Mutating a minibinder against an ECF-subfamily sigma-70 factor

The target is an ECF-subfamily RNA polymerase sigma-70 factor from Lachnospiraceae, possibly a single domain of it. Every structure and binding outcome here is computed rather than measured.

Target sequence: MQEFQKLYEKYNQYLYNFMLKLTNSNADLADELTQETFYQVYLSLPKYRGDSSVLTWICAIAKNVCRRYYKKNPATAEFEQIESAFMKDGEVTSMEERAEQKEIFSHAVQEIMGLKEKYRDVLIYRLFFDMSFHEIAEVMGIKENSAKVIYHRGKNMIRERMEGYGDEG

Starting design, 67 residues: MIKSLLKFLIEILLELLEKAKKNGGGSGSIDSMIEILKMARKEIDKMSDSELFKIIKEAKEALKENK

This is the structural model for those sequences.
Amino acid sequence: MQEFQKLYEKYNQYLYNFMLKLTNSNADLADELTQETFYQVYLSLPKYRGDSSVLTWICAIAKNVCRRYYKKNPATAEFEQIESAFMKDGEVTSMEERAEQKEIFSHAVQEIMGLKEKYRDVLIYRLFFDMSFHEIAEVMGIKENSAKVIYHRGKNMIRERMEGYGDEG
Amino acid sequence: MIKSLLKFLIEILLELLEKAKKNGGGSGSIDSMIEILKMARKEIDKMSDSELFKIIKEAKEALKENK
Repeated sequence: MQEFQKLYEKYNQYLYNFMLKLTNSNADLADELTQETFYQVYLSLPKYRGDSSVLTWICAIAKNVCRRYYKKNPATAEFEQIESAFMKDGEVTSMEERAEQKEIFSHAVQEIMGLKEKYRDVLIYRLFFDMSFHEIAEVMGIKENSAKVIYHRGKNMIRERMEGYGDEG
Repeated sequence: MIKSLLKFLIEILLELLEKAKKNGGGSGSIDSMIEILKMARKEIDKMSDSELFKIIKEAKEALKENK
């Protein structure tokens, strides 16, 4: 009980900011996914052995919560996530510029979410959590150099998908 | 805020444009876009997200036209 309360107080804002990035600044959805994450943290806390950092452990739960949500709700969540990203900086741009930015952002997120698990996870940790490769390696239980290799391969997979960008348009 | 994602996209587009330059024999449009992306990558922290999105859009259009 007290242990969970300390985790919530320390990490709530960090996870919420992560969920805002992933849901493209959809505050209601980010709040729901953050709450679900902490519910899963609460249920899992008695089994946490301390074999990884607390942040590493919570982020792994958050990633799984988010992945499960988008698997169940791919069309709705994907579109809302996309639209929210373009409004995140509060910049005033033309409607045309906003639509173009939404398209670019949404396509990139869609491609990342479509990768096989290990490549997707490394890209999410790197690009949305801003984790170092050392931190990613800790979260995934792999060596730092392996995290770098997986990142590079994931980037190449996105590059190959983007090579066809515009043909599908 | 989303600079990590934008830098990632810029790096990918540079690789694609450099490949297109090799295959296409050195278009002036592709050469110009490569230099703009290199500058954007170098100066990314000084540029707004809107400027970076515009540059990314232009790079994608240059690739589409060279296809």

The binder docks through helices 1 and 3. On helix 1, L5, F8, L9 and I12 cover a largely hydrophobic target surface that includes F105, A108, L127, I158 and M162. Beside them, binder E11, E15 and K19 form salt bridges with target K155, R159 and E163. On helix 3, F53 and I56 rest on target I104, and K57 pairs with target E100. This design is the first reference, the running best from which each variant is made and against which it is judged.

Here F53->L sharply lowers predicted binding. In the reference, this helix 3 ring lies against target Q101, I104 and F105, whereas the variant cannot be docked with confidence. Leucine is also hydrophobic, so the site probably needs the ring's size or flat face.

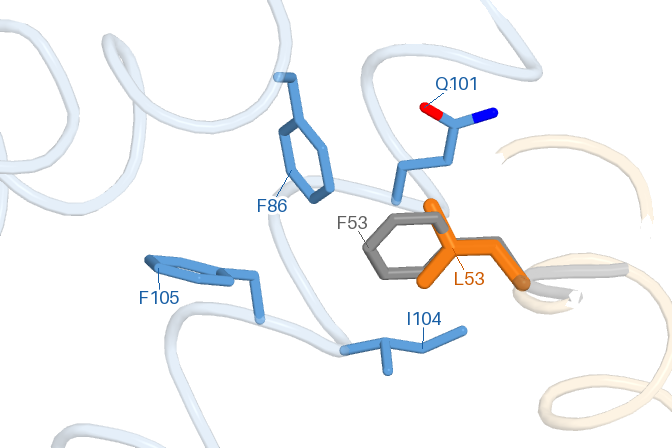
F53->L overlaid on the reference pose near target Q101, I104 and F105, with the old side chain gray, the new one orange and target residues blue. Each close-up shows one of several predicted models, with close polar atoms joined by dashes; the description keeps to bonds found in a majority of the models.

Bottom line on L5->Y: poorer predicted binding. The tyrosine keeps leucine's contacts with target F105, A108 and F128, adds V109 and hydrogen-bonds to the target backbone. Elsewhere, binder K19 packs against target E163, but binder L9, L13 and S50 lose their contacts with A108, M162 and Q101, respectively. Accommodating the hydroxyl may shift the binder unfavorably.

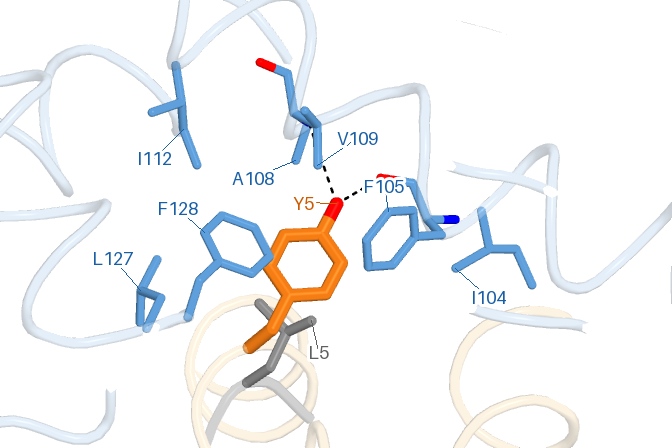
L5->Y among target F105, A108, V109 and F128.

Per the model, M1->G with K54->R probably boosts affinity. M1 only grazes target K21, while G1 makes backbone hydrogen bonds with target L127, F128 and D130, perhaps helped by glycine's flexibility. On helix 3, K54 has no stable partner, but R54 forms a salt bridge with target E97. Either could explain the gain, and both enter the reference.

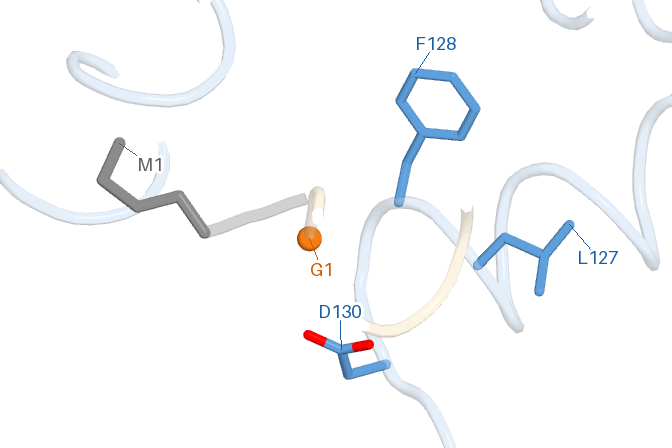
M1->G beside target L127, F128 and D130, with the old binder overlaid on the new pose.

Expected effect on affinity, F8->Y with R54->Q: strongly detrimental. No reliable pose emerges. F8 sits among target L123, L127, Y151, K155 and I158, where a hydroxyl may be costly to bury. Neutral glutamine also cannot keep R54's salt bridge to target E97.

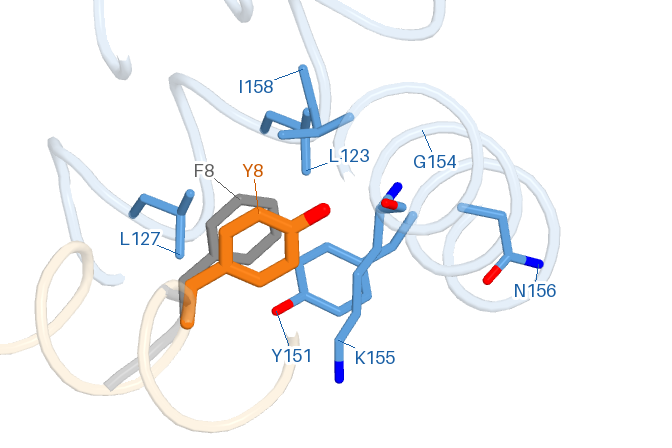
F8->Y overlaid on the reference pose near target L123, L127, Y151 and I158.

Here L5->I, L9->K and I12->T together greatly reduce predicted binding. The placement becomes uncertain. In the reference, L5 and L9 meet target A108, and I12 lies on K155, I158, R159 and M162. Adding a charge and a smaller polar group to this hydrophobic face plausibly disrupts it, though no one mutation is isolated.

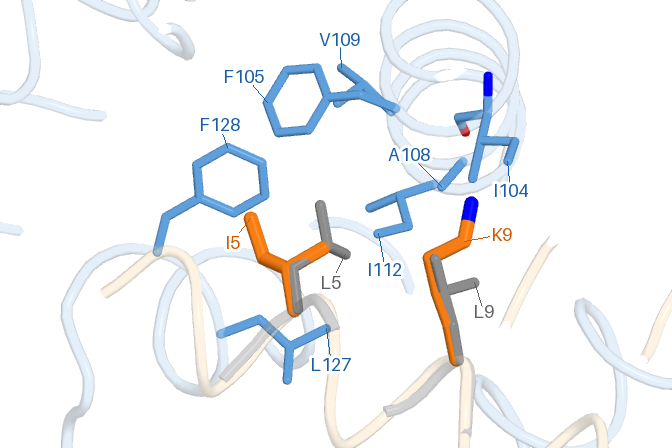
L5->I and L9->K overlaid on the reference pose near target F105 and A108.

Bottom line on L5->M, E11->D and L16->E: much poorer predicted binding. M5 keeps target F105 and trades A108 for I112 and L127. The shorter D11 hardly reaches target K155, losing the salt bridge. E16 still lies on target R159 and E163, but puts a negative charge beside the latter. The acidic substitutions offer the clearest explanation.

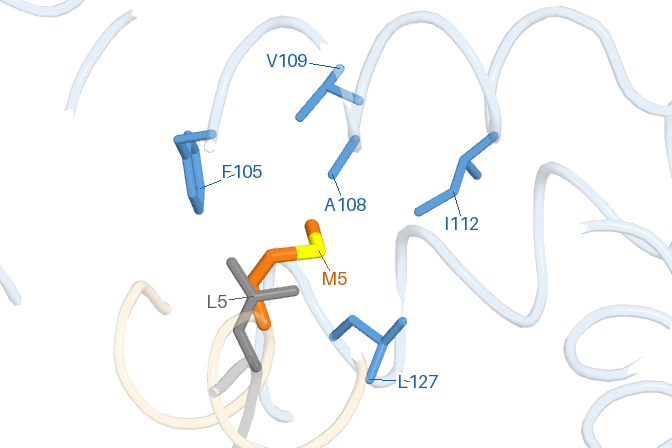
L5->M near target F105, I112 and L127.

Per the model, F8->W, L9->G and L16->D probably lower affinity steeply. The complex has no dependable pose. Tryptophan may overfill F8's pocket, glycine removes the side chain touching target A108 and tends to loosen helices, and aspartate would face acidic target E163.

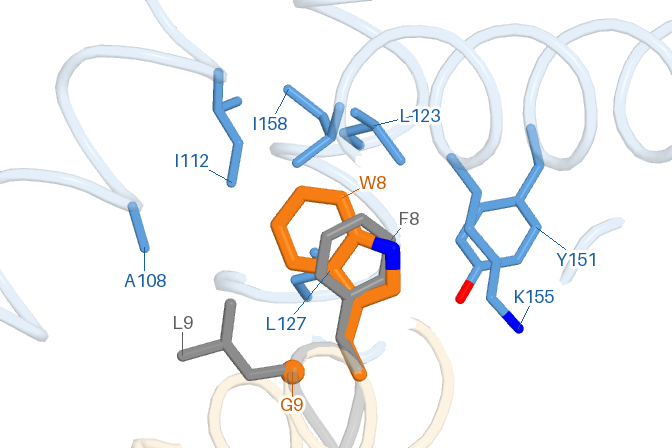
F8->W and L9->G overlaid on the reference pose near target A108, L123 and L127.

Expected effect on affinity, I2->F, L16->D and F53->L: severely detrimental. Binder I2 normally touches target F105, and L16 touches R159 and E163, but this variant docks ambiguously. F53->L alone has already had that effect, so little can be said about the other two.

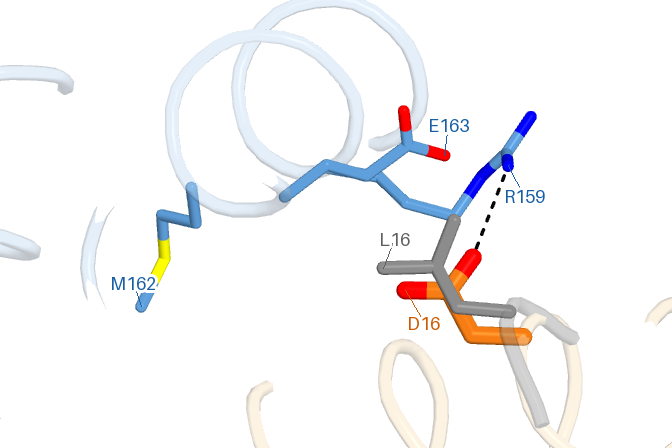
L16->D beside target R159, M162 and E163.

Here F8->Y with F53->L markedly weakens predicted binding. The phenylalanines facing target L127 and I104 change together, and no convincing pose remains. With F53->L present, the tyrosine's own cost stays unknown.

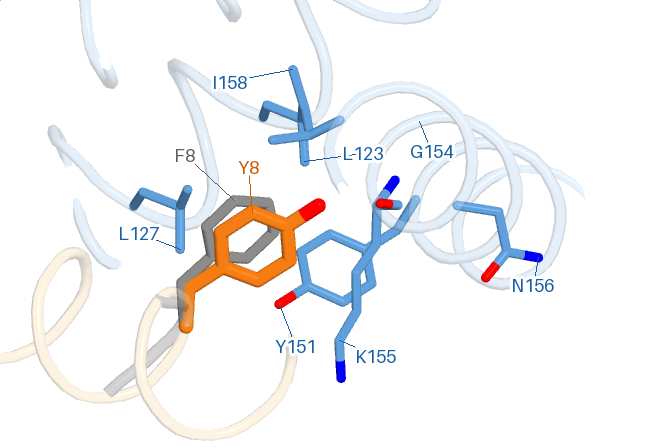
F8->Y overlaid on the reference pose among target L123, L127, K155 and I158.

Bottom line on F8->Y, F53->Y and K60->F: far poorer predicted binding. Both phenylalanines gain hydroxyls, and K60, which only brushes target I104 from helix 3, becomes a hydrophobic ring. The pose is unresolved, suggesting that keeping positions 8 and 53 aromatic may not be enough.

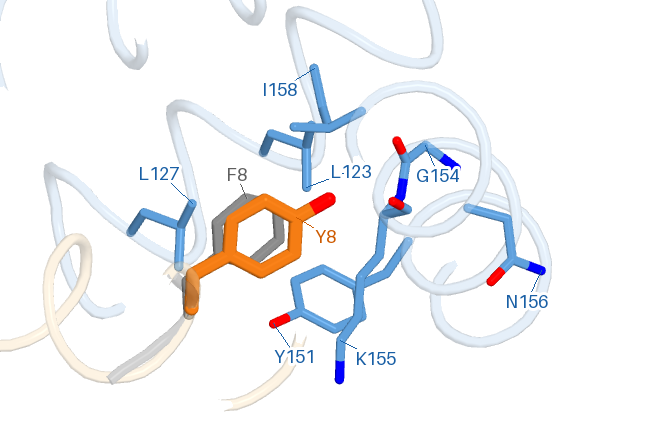
F8->Y overlaid on the reference pose beside target L127, Y151 and K155.

Per the model, E15->K probably lowers affinity drastically. In the reference, this helix 1 glutamate bridges target K155 and R159. Lysine would replace that attraction with repulsion, which likely explains why one mutation leaves no trustworthy pose.

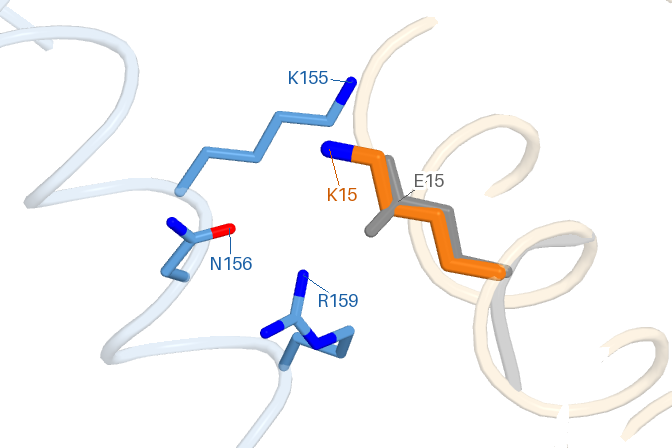
E15->K overlaid on the reference pose near target K155 and R159.

Expected effect on affinity, F8->Y with E15->L: strongly detrimental. Docking is again uncertain. Leucine avoids repelling target K155 and R159 but forfeits both salt bridges. This fits a need for an acid at binder position 15, although the tyrosine could be responsible.

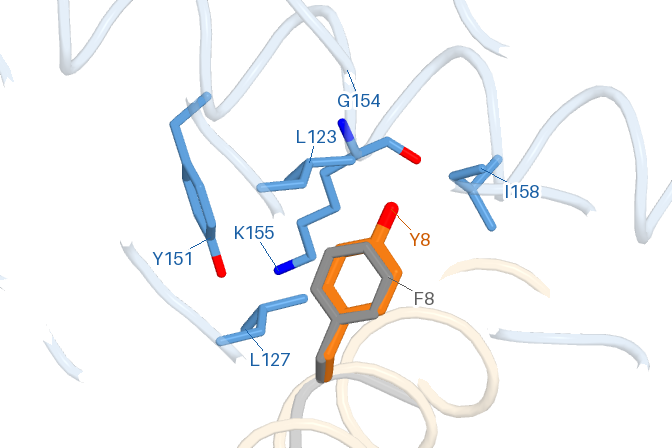
F8->Y overlaid on the reference pose near target L123, Y151 and K155.

Here F53->H lowers predicted binding. Histidine keeps the contact with target Q101 but loses I104 and F105, and binder R54 lets go of target E97. The drop is milder than with leucine, so a flat ring may preserve part of the fit, while its smaller size and polarity seem to suit the patch poorly.

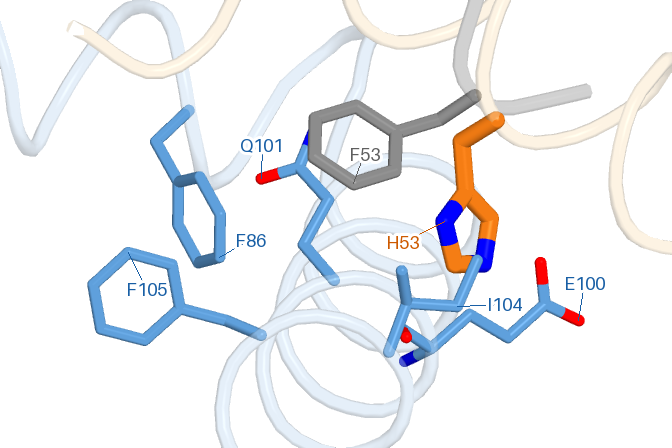
F53->H near target Q101, I104 and F105.

Bottom line on I2->L, I12->D and L16->Y: much poorer predicted binding. No clear pose is found. The leucine near target F105 is a conservative change, and the tyrosine adds bulk near E163. Aspartate is the likeliest cause, since it puts a charge where I12 meets hydrophobic target I158 and M162.

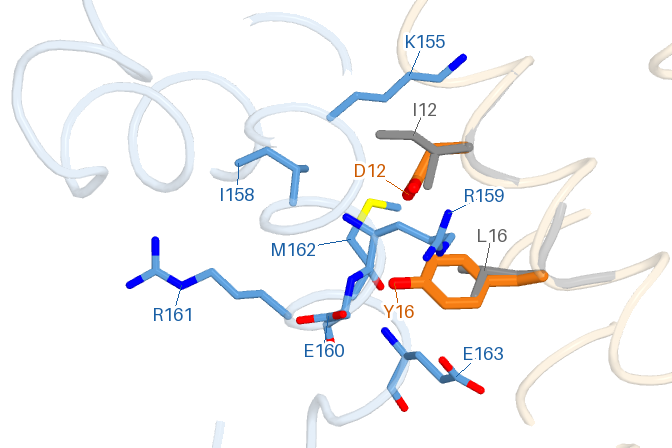
I12->D and L16->Y overlaid on the reference pose near target I158, R159, M162 and E163.

Per the model, L5->F probably boosts affinity. In the current reference, L5 touches target F105 and A108. Phenylalanine keeps both and also reaches F128, although binder F8 loses target Y151 and binder L9 loses A108. Given the earlier tyrosine result, this site seems to prefer a ring without a hydroxyl. F5 joins the reference.

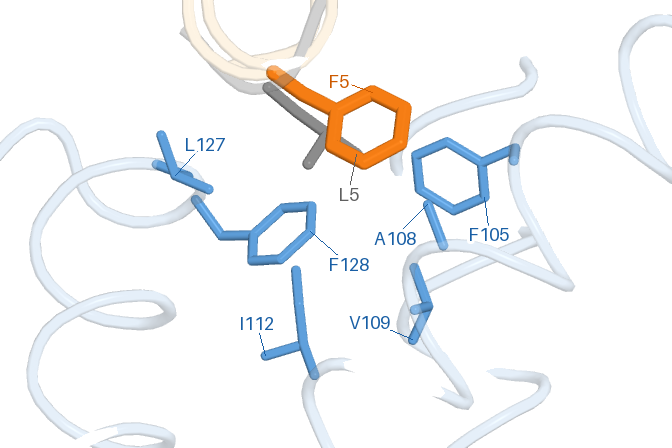
L5->F among target F105, A108 and F128.

Expected effect on affinity, E11->R, L16->F and K67->L: severely detrimental. The binder adopts a different pose, with F16 on target Y125, M131 and V139 instead of R159 and E163. The salt bridges from binder positions 11 and 67 to target K155 and D167 disappear. Repulsion between R11 and K155 may contribute to the move.

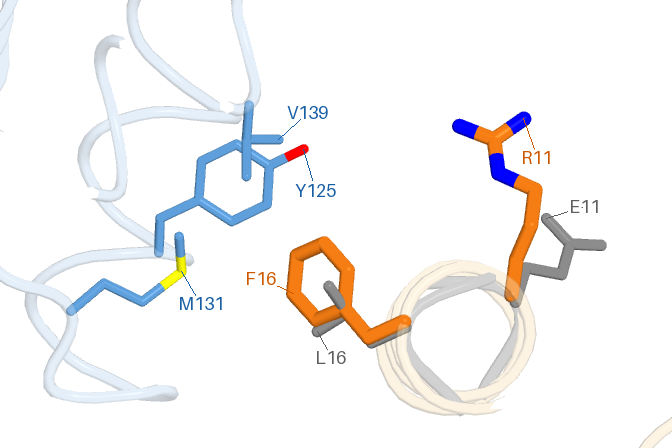
L16->F and E11->R with target Y125, M131 and V139, the old binder overlaid on the new pose.

Here M39->K with K60->L reduces predicted binding. Position 39, on helix 2, has no lasting target contact with either residue. L60 settles onto target I104 and Y165, which lysine only skims, while binder F5 gains target V109 and binder F8 regains Y151. These contacts do not explain the decline.

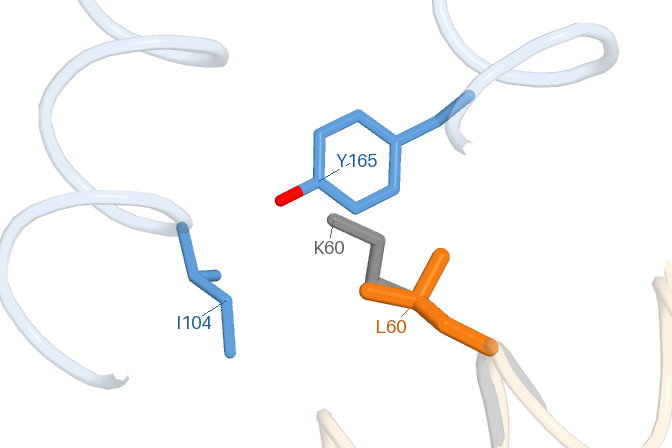
K60->L beside target I104 and Y165.

Bottom line on S4->T, I44->V and K60->R: improved predicted binding. T4 keeps serine's hydrogen bond to target D130 and its contact with L127, and also reaches R126. R60 turns a glancing contact into packing on target I104 and a salt bridge to E103. Position 44, on helix 2, stays clear of the target, and binder L9 regains target A108. The gain cannot be assigned to one mutation, and all three are kept.

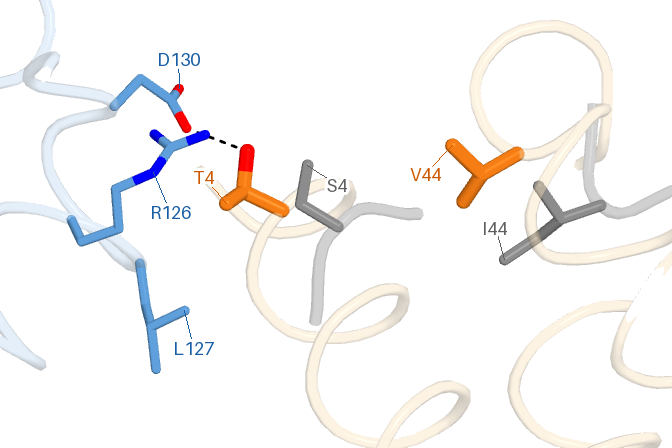
S4->T and I44->V, with target R126, L127 and D130.

That variant is the best overall. It carries M1->G, S4->T, L5->F, I44->V, K54->R and K60->R, has a confidently modelled interface, and is predicted to bind far better than the starting design.

Final design: GIKTFLKFLIEILLELLEKAKKNGGGSGSIDSMIEILKMARKEVDKMSDSELFRIIKEAREALKENK

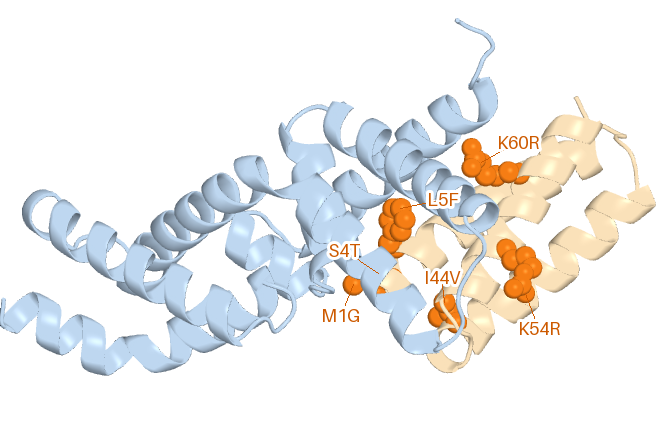
The final complex, with the target pale blue, the binder pale orange and side chains that differ from the start as orange spheres.

The predictions favor a hydrophobic helix 1 face bordered by complementary charges. Binder position 5 does best with phenylalanine against target F105, A108 and F128, and position 53, on helix 3, with phenylalanine against Q101 and I104. Position 15 favors glutamate toward target R159. Single mutations support these three preferences. Evidence from combined mutations favors keeping F8 in the pocket around target L123, L127 and I158, aliphatic residues at 9, 12 and 16 along target M162, and the long acidic E11 toward K155.

At the edges, the favored design has G1 and T4 hydrogen-bonding to target D130, and K19, K57 and R60 pairing with target E163, E100 and E103. R54's bridge to target E97 is absent from the final pose, so its value is uncertain. The predictions argue against hydroxyls or charges in the hydrophobic center, smaller side chains at 53, positive charge facing target K155 and R159, and acids beside target E163.